# Side-chain changes in a minibinder against an Aliidiomarina acyloxyacyl hydrolase

A loop histidine, flanked by charged residues at the edge of a hydrophobic strand surface, marked the modelled binding site on the acyloxyacyl hydrolase from Aliidiomarina. An 83-residue minibinder was mutated against this site. All structures and outcomes came from computational assessment of the interface rather than from experiments.

Target sequence, possibly a single domain of the protein: MRIYIVLLLLSLSLPLNSHAKQMGVDYLAGEYSTSGIRIALQPMEPQQLPLWDLNWHLEASFNRWQQDAGDEHRQVNVLALSPVITRQFAALANRPVFWEFGIGVSLLDERLFAHKNMGSHFQFEDRIGVVLKVSDEHTLSLRYMHYSNAGLASNNPGMDFLSLSYRRGF

Starting binder sequence: SEELKQAQIDLLRLIIRIINIALADSKELLAENKAKHQQAKDDGDKKNEAKYGGKVTAYKHIIAFIEALLAFVQKQLAAVQNS

Modelled complex:
Amino acid sequence: MRIYIVLLLLSLSLPLNSHAKQMGVDYLAGEYSTSGIRIALQPMEPQQLPLWDLNWHLEASFNRWQQDAGDEHRQVNVLALSPVITRQFAALANRPVFWEFGIGVSLLDERLFAHKNMGSHFQFEDRIGVVLKVSDEHTLSLRYMHYSNAGLASNNPGMDFLSLSYRRGF
Amino acid sequence: SEELKQAQIDLLRLIIRIINIALADSKELLAENKAKHQQAKDDGDKKNEAKYGGKVTAYKHIIAFIEALLAFVQKQLAAVQNS
């Protein structure tokens, strides 16, 4: 608990260049009574790709996963860096709604978590989600997150979360 | 403030610790796959030679990425310590 508050405060205090554009927090709900907190930085404005009205941005994050009713291997820290593609596909109350898709990378500080041997500290971080820009400065997202090493290690059980995400501009 | 500076240092050190753990793990996995690749070559096992050769290549790229990330974060830590 205390370390999460300290990490949140630290992420808000890191020096950001003039191109840093959003930061925020996620609540993660996973299988086997797991949960997590994710603190994220989007250090650049979304950039337009030259095809299909796609945009992309980069997301860096620090995550703490935990198993609430678990025994051993109940916690893991995760660093992630992911390019994310977005495209507006709808509007809700005149606010844009985007889908998002990303394949990135992550580093775990433990191989074992929540009855799983993840096989390596390196994992790919995949996401697909829906993003609502509630205002010019505030964004809510719902995501499916999947972590796996894609068979690069002999054990590859994978780890799945649903994420409720808030981002704010700055 | 000195409290903010110390908090930044502690976070960067935690990040560096995680990176170093992942780097050591990835180097161990590279060595394991290099050995399996060589064994498949010695056995004439073309299917496993291709499989483990691909994994060797993947871990080399992963290690290069992790090493670049480590250097970047170490530079940030030094900058905060000297501020």

Binder helix 1 ran across the target's strand residues Phe62, Leu79 and Leu107 toward the histidine, His121, where binder Asp25 made hydrogen bonds and also formed a salt bridge with target Arg111. Helix 2 covered target Leu81, Val105, Leu107, Phe122 and the loop residue Leu152. Each round mutated the parent, meaning the best binder design up to that point.

## The strand surface and its borders

Round 1 introduced Ile18Leu + Glu28Met, and predicted affinity decreased sharply. In the parent, Ile18 of helix 1 lay against target Leu79, Leu107 and Asp109, whereas Glu28 only grazed target Arg111. The mutant could not be placed reliably on the target and was discarded. Altered branching at the well-engaged position 18 seemed the likelier cause, although the mutations were not tested separately.

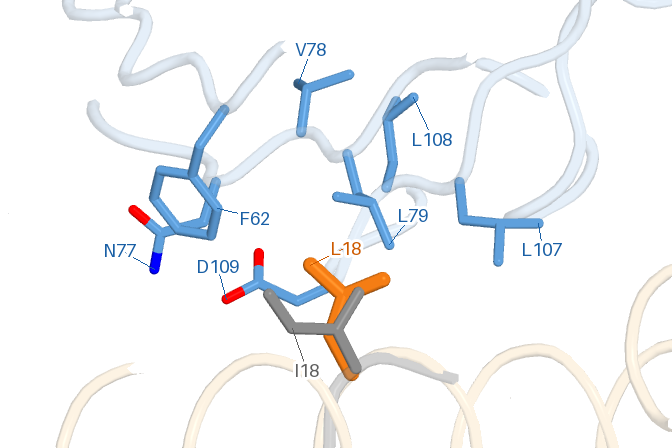
Ile18Leu near target Leu79, Leu107 and Asp109, with the old side chain in gray, the new one in orange and target residues in blue. These views use one predicted model apiece and draw its polar contacts as dashes; the text follows the consensus of the predictions, so the two can differ.

In round 2, Ala58Gly + Ile62Val was predicted to be severely damaging. On helix 2, Ala58 had rested on target Leu152 and Ile62 on target Phe122. No dependable binding geometry emerged after the change, and the parent stayed. Each mutation removed a carbon from a hydrophobic contact, and glycine also tends to destabilize helices, so either could have contributed.

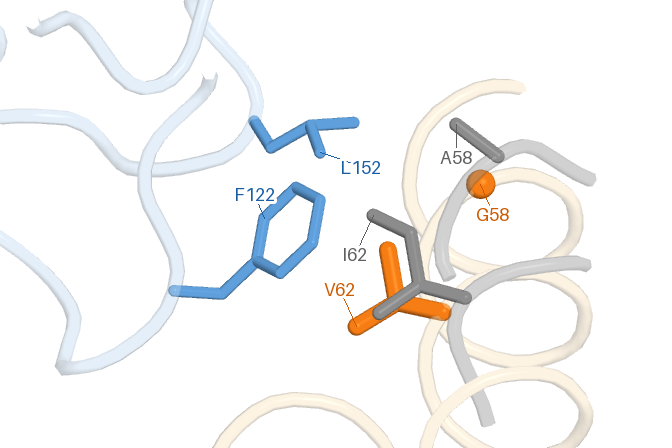
Ala58Gly + Ile62Val with target Phe122 and Leu152.

Leu11Ile + Ile66Met, in round 3, gave a poorer predicted binder and was not kept. Leu11 of helix 1 had only brushed Leu7 and Leu10 in the target's N-terminal helix, while isoleucine settled against these and Val6. On helix 2, Met66 preserved the contact with target Leu107. Elsewhere, however, binder Ile21 left target Asp109 and binder Asp25 lost its hydrogen bond to the target His121 side chain. These losses may have outweighed the added packing and a new hydrogen bond from binder Gln8 to target Ser13.

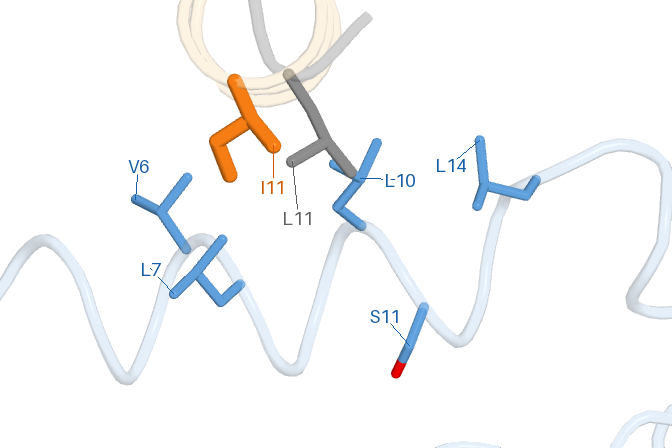
Leu11Ile with target Val6, Leu7 and Leu10.

Round 4 tested Leu29Arg + Tyr59His, for which computed binding went down steeply. Binder Leu29 had contacted Ser120 in a target loop, and binder Tyr59 had both leaned on target Leu152 and hydrogen-bonded to its backbone. The mutant yielded no trustworthy complex and was dropped. The shorter histidine may have failed to reach that backbone, or the charged arginine may have fitted poorly where leucine had been.

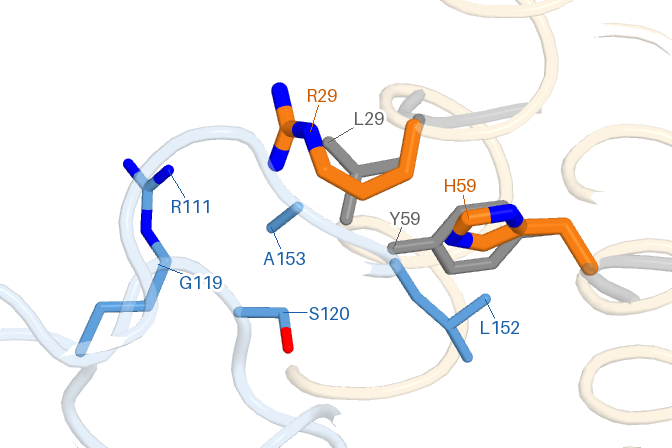
Leu29Arg + Tyr59His with target Arg111, Ser120, Leu152 and Ala153.

## Around target Leu79 and Leu107

With Ile15Ala + Ala22Ser in round 5, predicted affinity increased, and the mutant became the parent. Both positions lay on helix 1. Ala15 still reached target Leu79 despite its smaller size, while Ser22 kept alanine's contact with target Leu107 and added a hydrogen bond to the backbone of target Leu108. Binder Leu11 and Ile18 gained packing against target Phe62 and Asn77, respectively, although binder Asp25 lost its bond to the target His121 side chain. A small hydroxyl group plausibly suited the available backbone, but the reduced bulk at position 15 could also have helped.

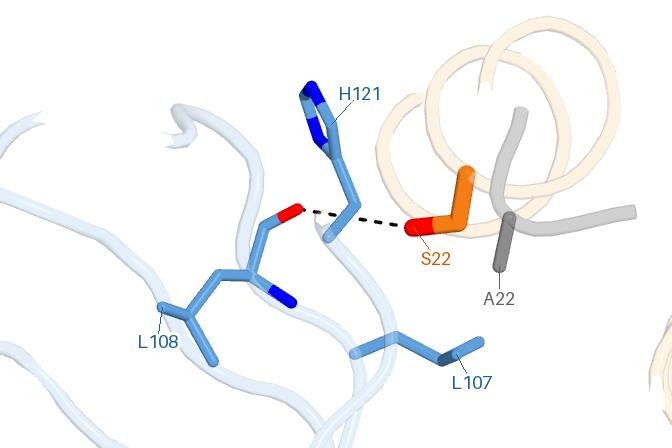
Ala22Ser with target Leu107, Leu108 and His121.

The round 6 pair, Leu14Met + Ile19Leu, was predicted to impair binding greatly and was set aside. Local packing on helix 1 looked intact: Met14 retained target Phe62, and Leu19 retained target Leu79 while also reaching Leu107. Yet binder Ile18 separated from target Asp109, and binder Ser22 lost its hydrogen bond to target Leu108. The new shapes may therefore have disturbed the seating of the helix.

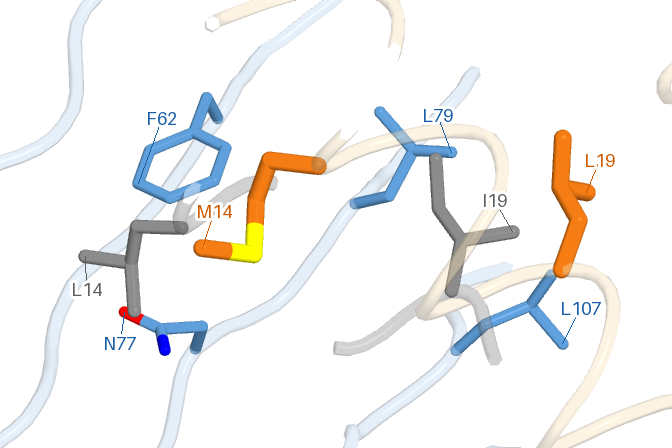
Leu14Met + Ile19Leu with target Phe62, Asn77, Leu79 and Leu107.

Round 7 made Ser22Tyr + Ile66Leu, a far poorer predicted binder than the parent, which was retained. Both original residues had touched target Leu107, from different helices, and Ser22 had also bonded to the neighbouring target backbone. The mutant's placement was too uncertain to interpret. Tyrosine was probably too bulky for a space that had accommodated alanine and serine, though an effect of Leu66 could not be excluded.

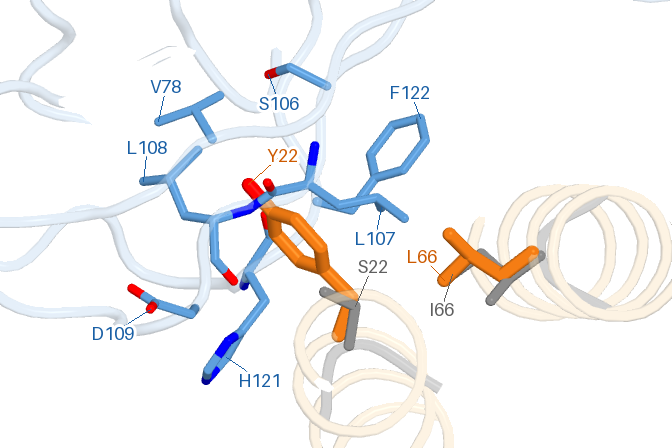
Ser22Tyr + Ile66Leu, laid onto the parent's pose, with target Leu107, Leu108, His121 and Phe122.

## Target Phe62 and the N-terminal helix

The single mutation Leu11Phe in round 8 was predicted to be advantageous and was carried forward. Leucine had contacted target Phe62, and phenylalanine kept this contact while extending to target Leu9 and Leu10. Binder Leu4 and Gln8 also gained packing against target Leu8 and Leu9, respectively, while binder Ile18 lost target Asn77. The larger aromatic side chain appeared to bridge hydrophobic surfaces on the target's strand and N-terminal helix.

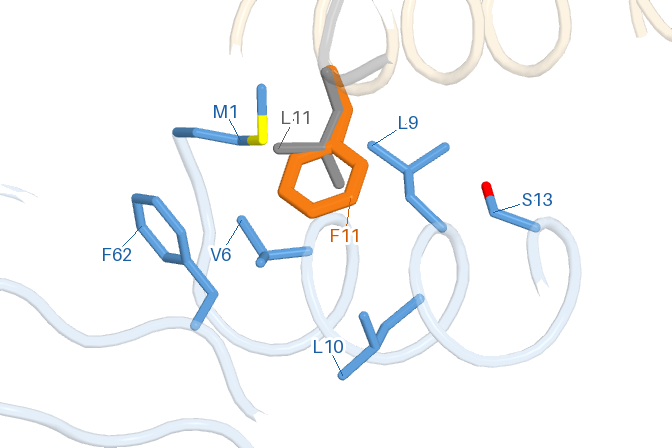
Leu11Phe, with the old binder laid onto the new pose, beside target Val6, Leu9, Leu10 and Phe62.

Round 9 combined Phe11Leu + Leu14Val, and computed binding went down. The restored Leu11 touched target Leu7 and Phe62 but no longer Leu9 or Leu10, and the packing recently gained by binder Leu4 and Gln8 disappeared. Val14, like leucine before it, met target Phe62. Given round 8, loss of the aromatic ring was the simpler explanation. The parent was unchanged.

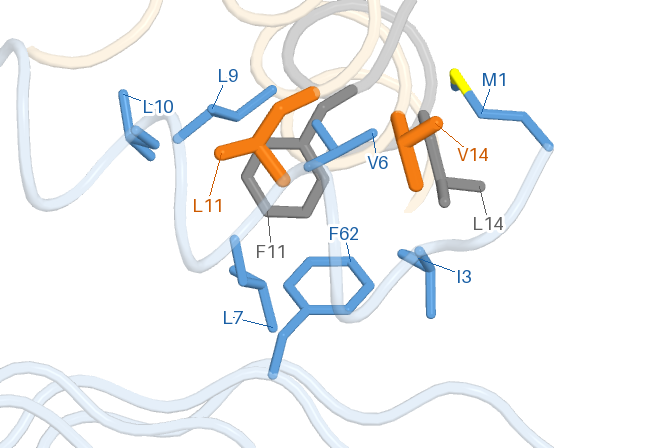
Phe11Leu + Leu14Val with target Leu7, Leu9, Leu10 and Phe62.

Leu14Phe, tested alone in round 10, was predicted to be tolerated, with no clear change in binding, and was not adopted. The ring maintained the contact with target Phe62 and added Asn77, while binder Leu4 picked up target Leu12. Extra packing at position 14 thus seemed to offer little, in contrast to the same substitution at position 11.

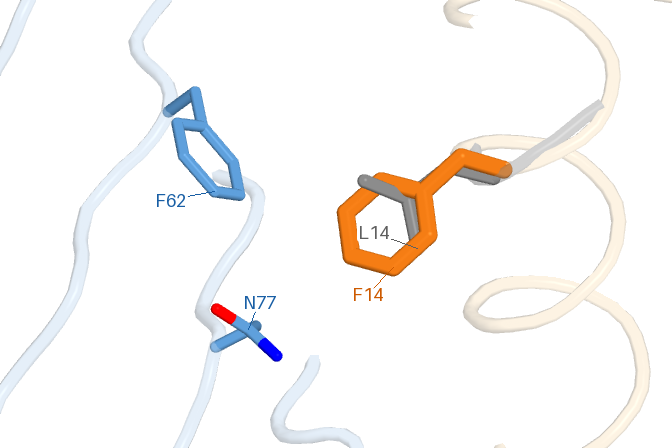
Leu14Phe with target Phe62 and Asn77.

## The two ends of the interface

In round 11, Asn33Met + Phe72Met left predicted affinity about the same, so the parent remained. Asn33 of helix 1 had lacked a consistent target partner, and methionine only skimmed target Leu152. Phe72 of helix 2 had lain against target Leu14 and Pro15, whereas Met72 made no lasting contact. Binder Leu4 also lost target Leu8. These outlying contacts appeared dispensable, unless the two mutations offset each other.

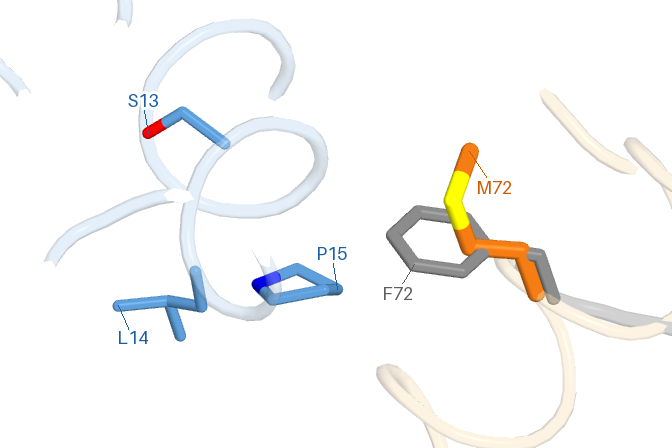
Phe72Met with target Ser13, Leu14 and Pro15.

Gln8Tyr + Tyr59Met was predicted to impair binding in round 12 and was rejected. Binder Gln8 had contacted target Leu9 and Leu12, while tyrosine met Leu10 instead. Met59 stayed against target Leu152 but lacked the hydroxyl that had bonded to its backbone. Binder Ala58 lost target Leu152, and binder Leu4 lost target Leu8. New packing of binder Leu29 on target Ala153 and a hydrogen bond from binder Asn33 to the target Leu152 backbone did not make up the difference. Together with round 4, this suggested a role for Tyr59, although neither round isolated it.

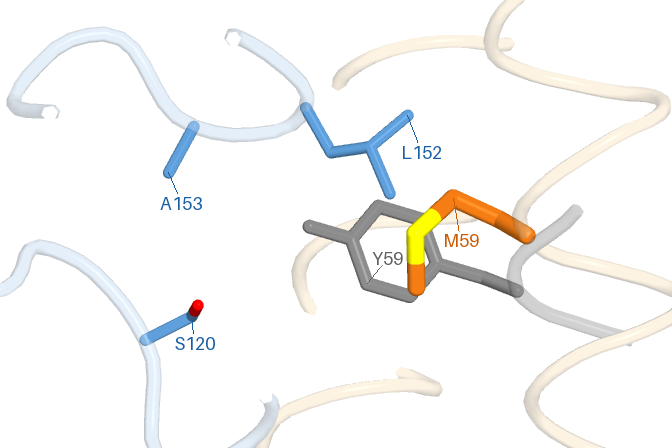
Tyr59Met with target Ser120, Leu152 and Ala153.

Round 13 introduced Phe11Ile alone, and predicted affinity decreased. Whereas phenylalanine had spanned target Leu9, Leu10 and Phe62, isoleucine found no stable partner. The binder shifted, and its Leu4 and Gln8 lost their packing against target Leu8 and Leu9. A shorter, beta-branched side chain apparently could not substitute for the reach of the ring, and Phe11 was kept.

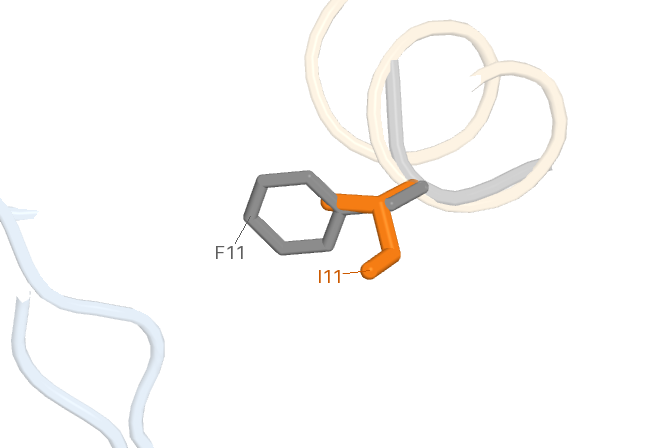
Phe11Ile, with the old binder laid onto the new pose and no target residue near enough to be drawn.

## The polar loops at target Asp109 and His121

For Leu14Val + Ile21Leu in round 14, computed binding went up, making this the new parent. Both helix 1 positions became less engaged. Val14 gave up target Phe62 and only brushed Ile3, while Leu21 made glancing contact with target Asp109 and His121, where isoleucine had packed against His121. Binder Ser22, however, now lay against that histidine and hydrogen-bonded to it, and binder Leu4 moved from target Leu8 to Leu9. The benefit may have been indirect, through better access of Ser22 to the histidine, and could not be assigned to either mutation alone.

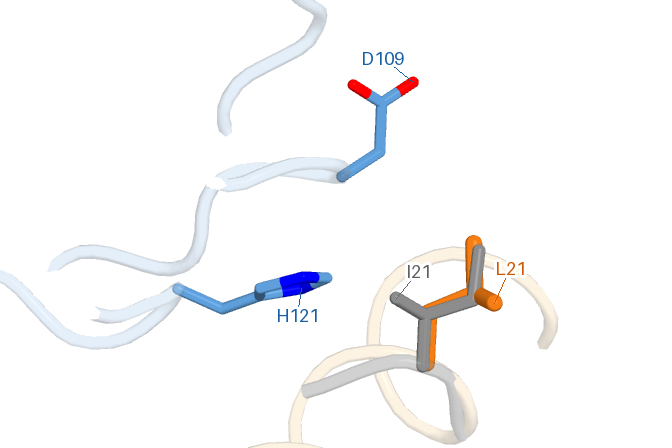
Ile21Leu with target Asp109 and His121.

The mutations of round 15, Ser22Ala + Ile62Ala, were predicted to be highly damaging and were not retained. Ser22Ala removed the hydroxyl at a position that had bonded to target Leu108 and His121, and Ile62Ala removed most of the side chain covering target Phe122. No credible bound arrangement was obtained. Because the starting design had docked with Ala22, and round 2 had also shortened Ile62, lost bulk at position 62 was a plausible contributor.

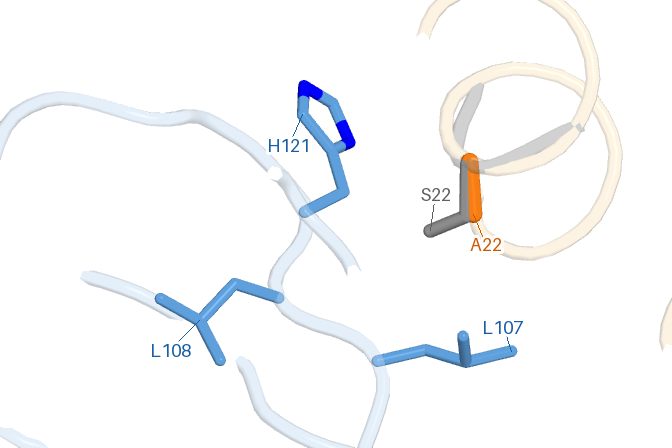
Ser22Ala, laid onto the parent's pose, with target Leu107, Leu108 and His121.

Round 16 produced Leu21Arg + Leu29Ser, a much poorer predicted binder that was discarded. Arg21 replaced leucine's marginal contacts with a hydrogen bond to the target Asp109 backbone and a salt bridge to target Glu110. Meanwhile, Ser29 lost the packing against target Ser120, and binder Ser22 lost its hydrogen bonds to target Leu108 and His121, along with its packing on the histidine. The new charge pair, probably exposed to solvent, seemed a poor exchange for these interactions.

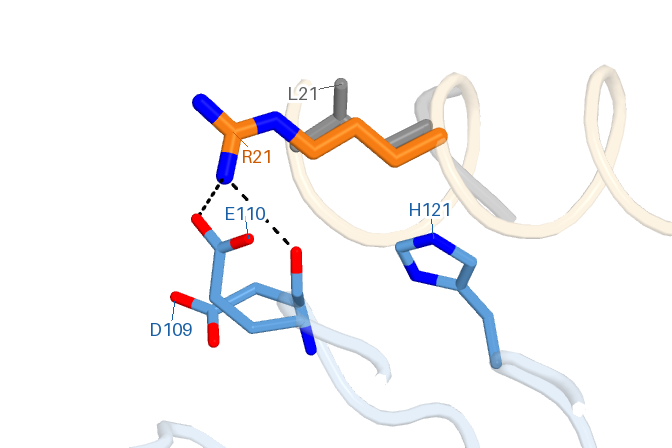
Leu21Arg with target Asp109, Glu110 and His121.

With Glu28Gln in round 17, computed binding was essentially unchanged, and the parent stood. Glutamate and glutamine alike made only fleeting contact with target Arg111, and binder Leu4 lost target Leu9 without evident cost. The negative charge at this helix 1 position apparently contributed little, despite the nearby arginine.

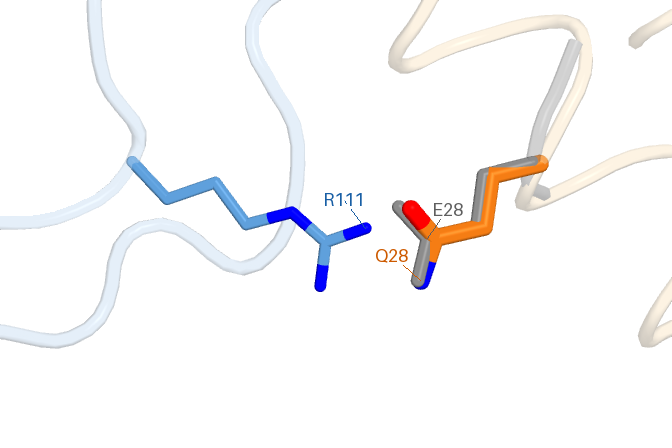
Glu28Gln with target Arg111.

## The interface as a whole

The best design was the round 14 mutant, a far better predicted binder than the starting design, with a confidently modelled interface. It carried Leu11Phe + Leu14Val + Ile15Ala + Ile21Leu + Ala22Ser, all on helix 1.

Final binder sequence: SEELKQAQIDFLRVAIRIINLSLADSKELLAENKAKHQQAKDDGDKKNEAKYGGKVTAYKHIIAFIEALLAFVQKQLAAVQNS

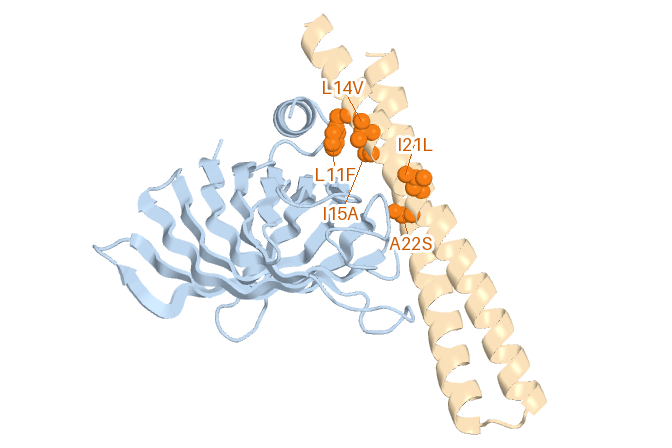
The whole final complex, with the target in pale blue, the binder in pale orange and side chains that differ from the start as orange spheres.

The predictions favored a hydrophobic binder face with polar groups placed at the target's loops and accessible backbone. The clearest preference, isolated by single mutations, was for phenylalanine over leucine or isoleucine at position 11, which in the final model contacted target Val6, Leu7, Leu10 and Phe62. Binder Ala15, Ile18 and Ile19 covered target Leu79. At position 22, paired mutations pointed to a small hydrogen-bonding residue, serine, facing target Leu108 and His121. Binder Arg17 and Asp25 formed salt bridges with target Asp109 and Arg111, respectively, though neither was varied.

On helix 2, the predictions favored keeping Ala58 and Tyr59 at target Leu152, Ile62 at target Phe122 and Ile66 at target Leu107, again on evidence from paired mutations. Binder Lys55 and Phe65, both untested, completed this face. Extra bulk at position 14 and the charge at position 28 mattered little. The changes to avoid were those that accompanied the large predicted losses: trimming positions 58 and 62, exchanging isoleucine for leucine over the strands, placing a bulky ring at position 22, replacing Leu29 with a polar residue or Tyr59 with histidine, and gaining new contacts at the expense of the Ser22 hydrogen bonds.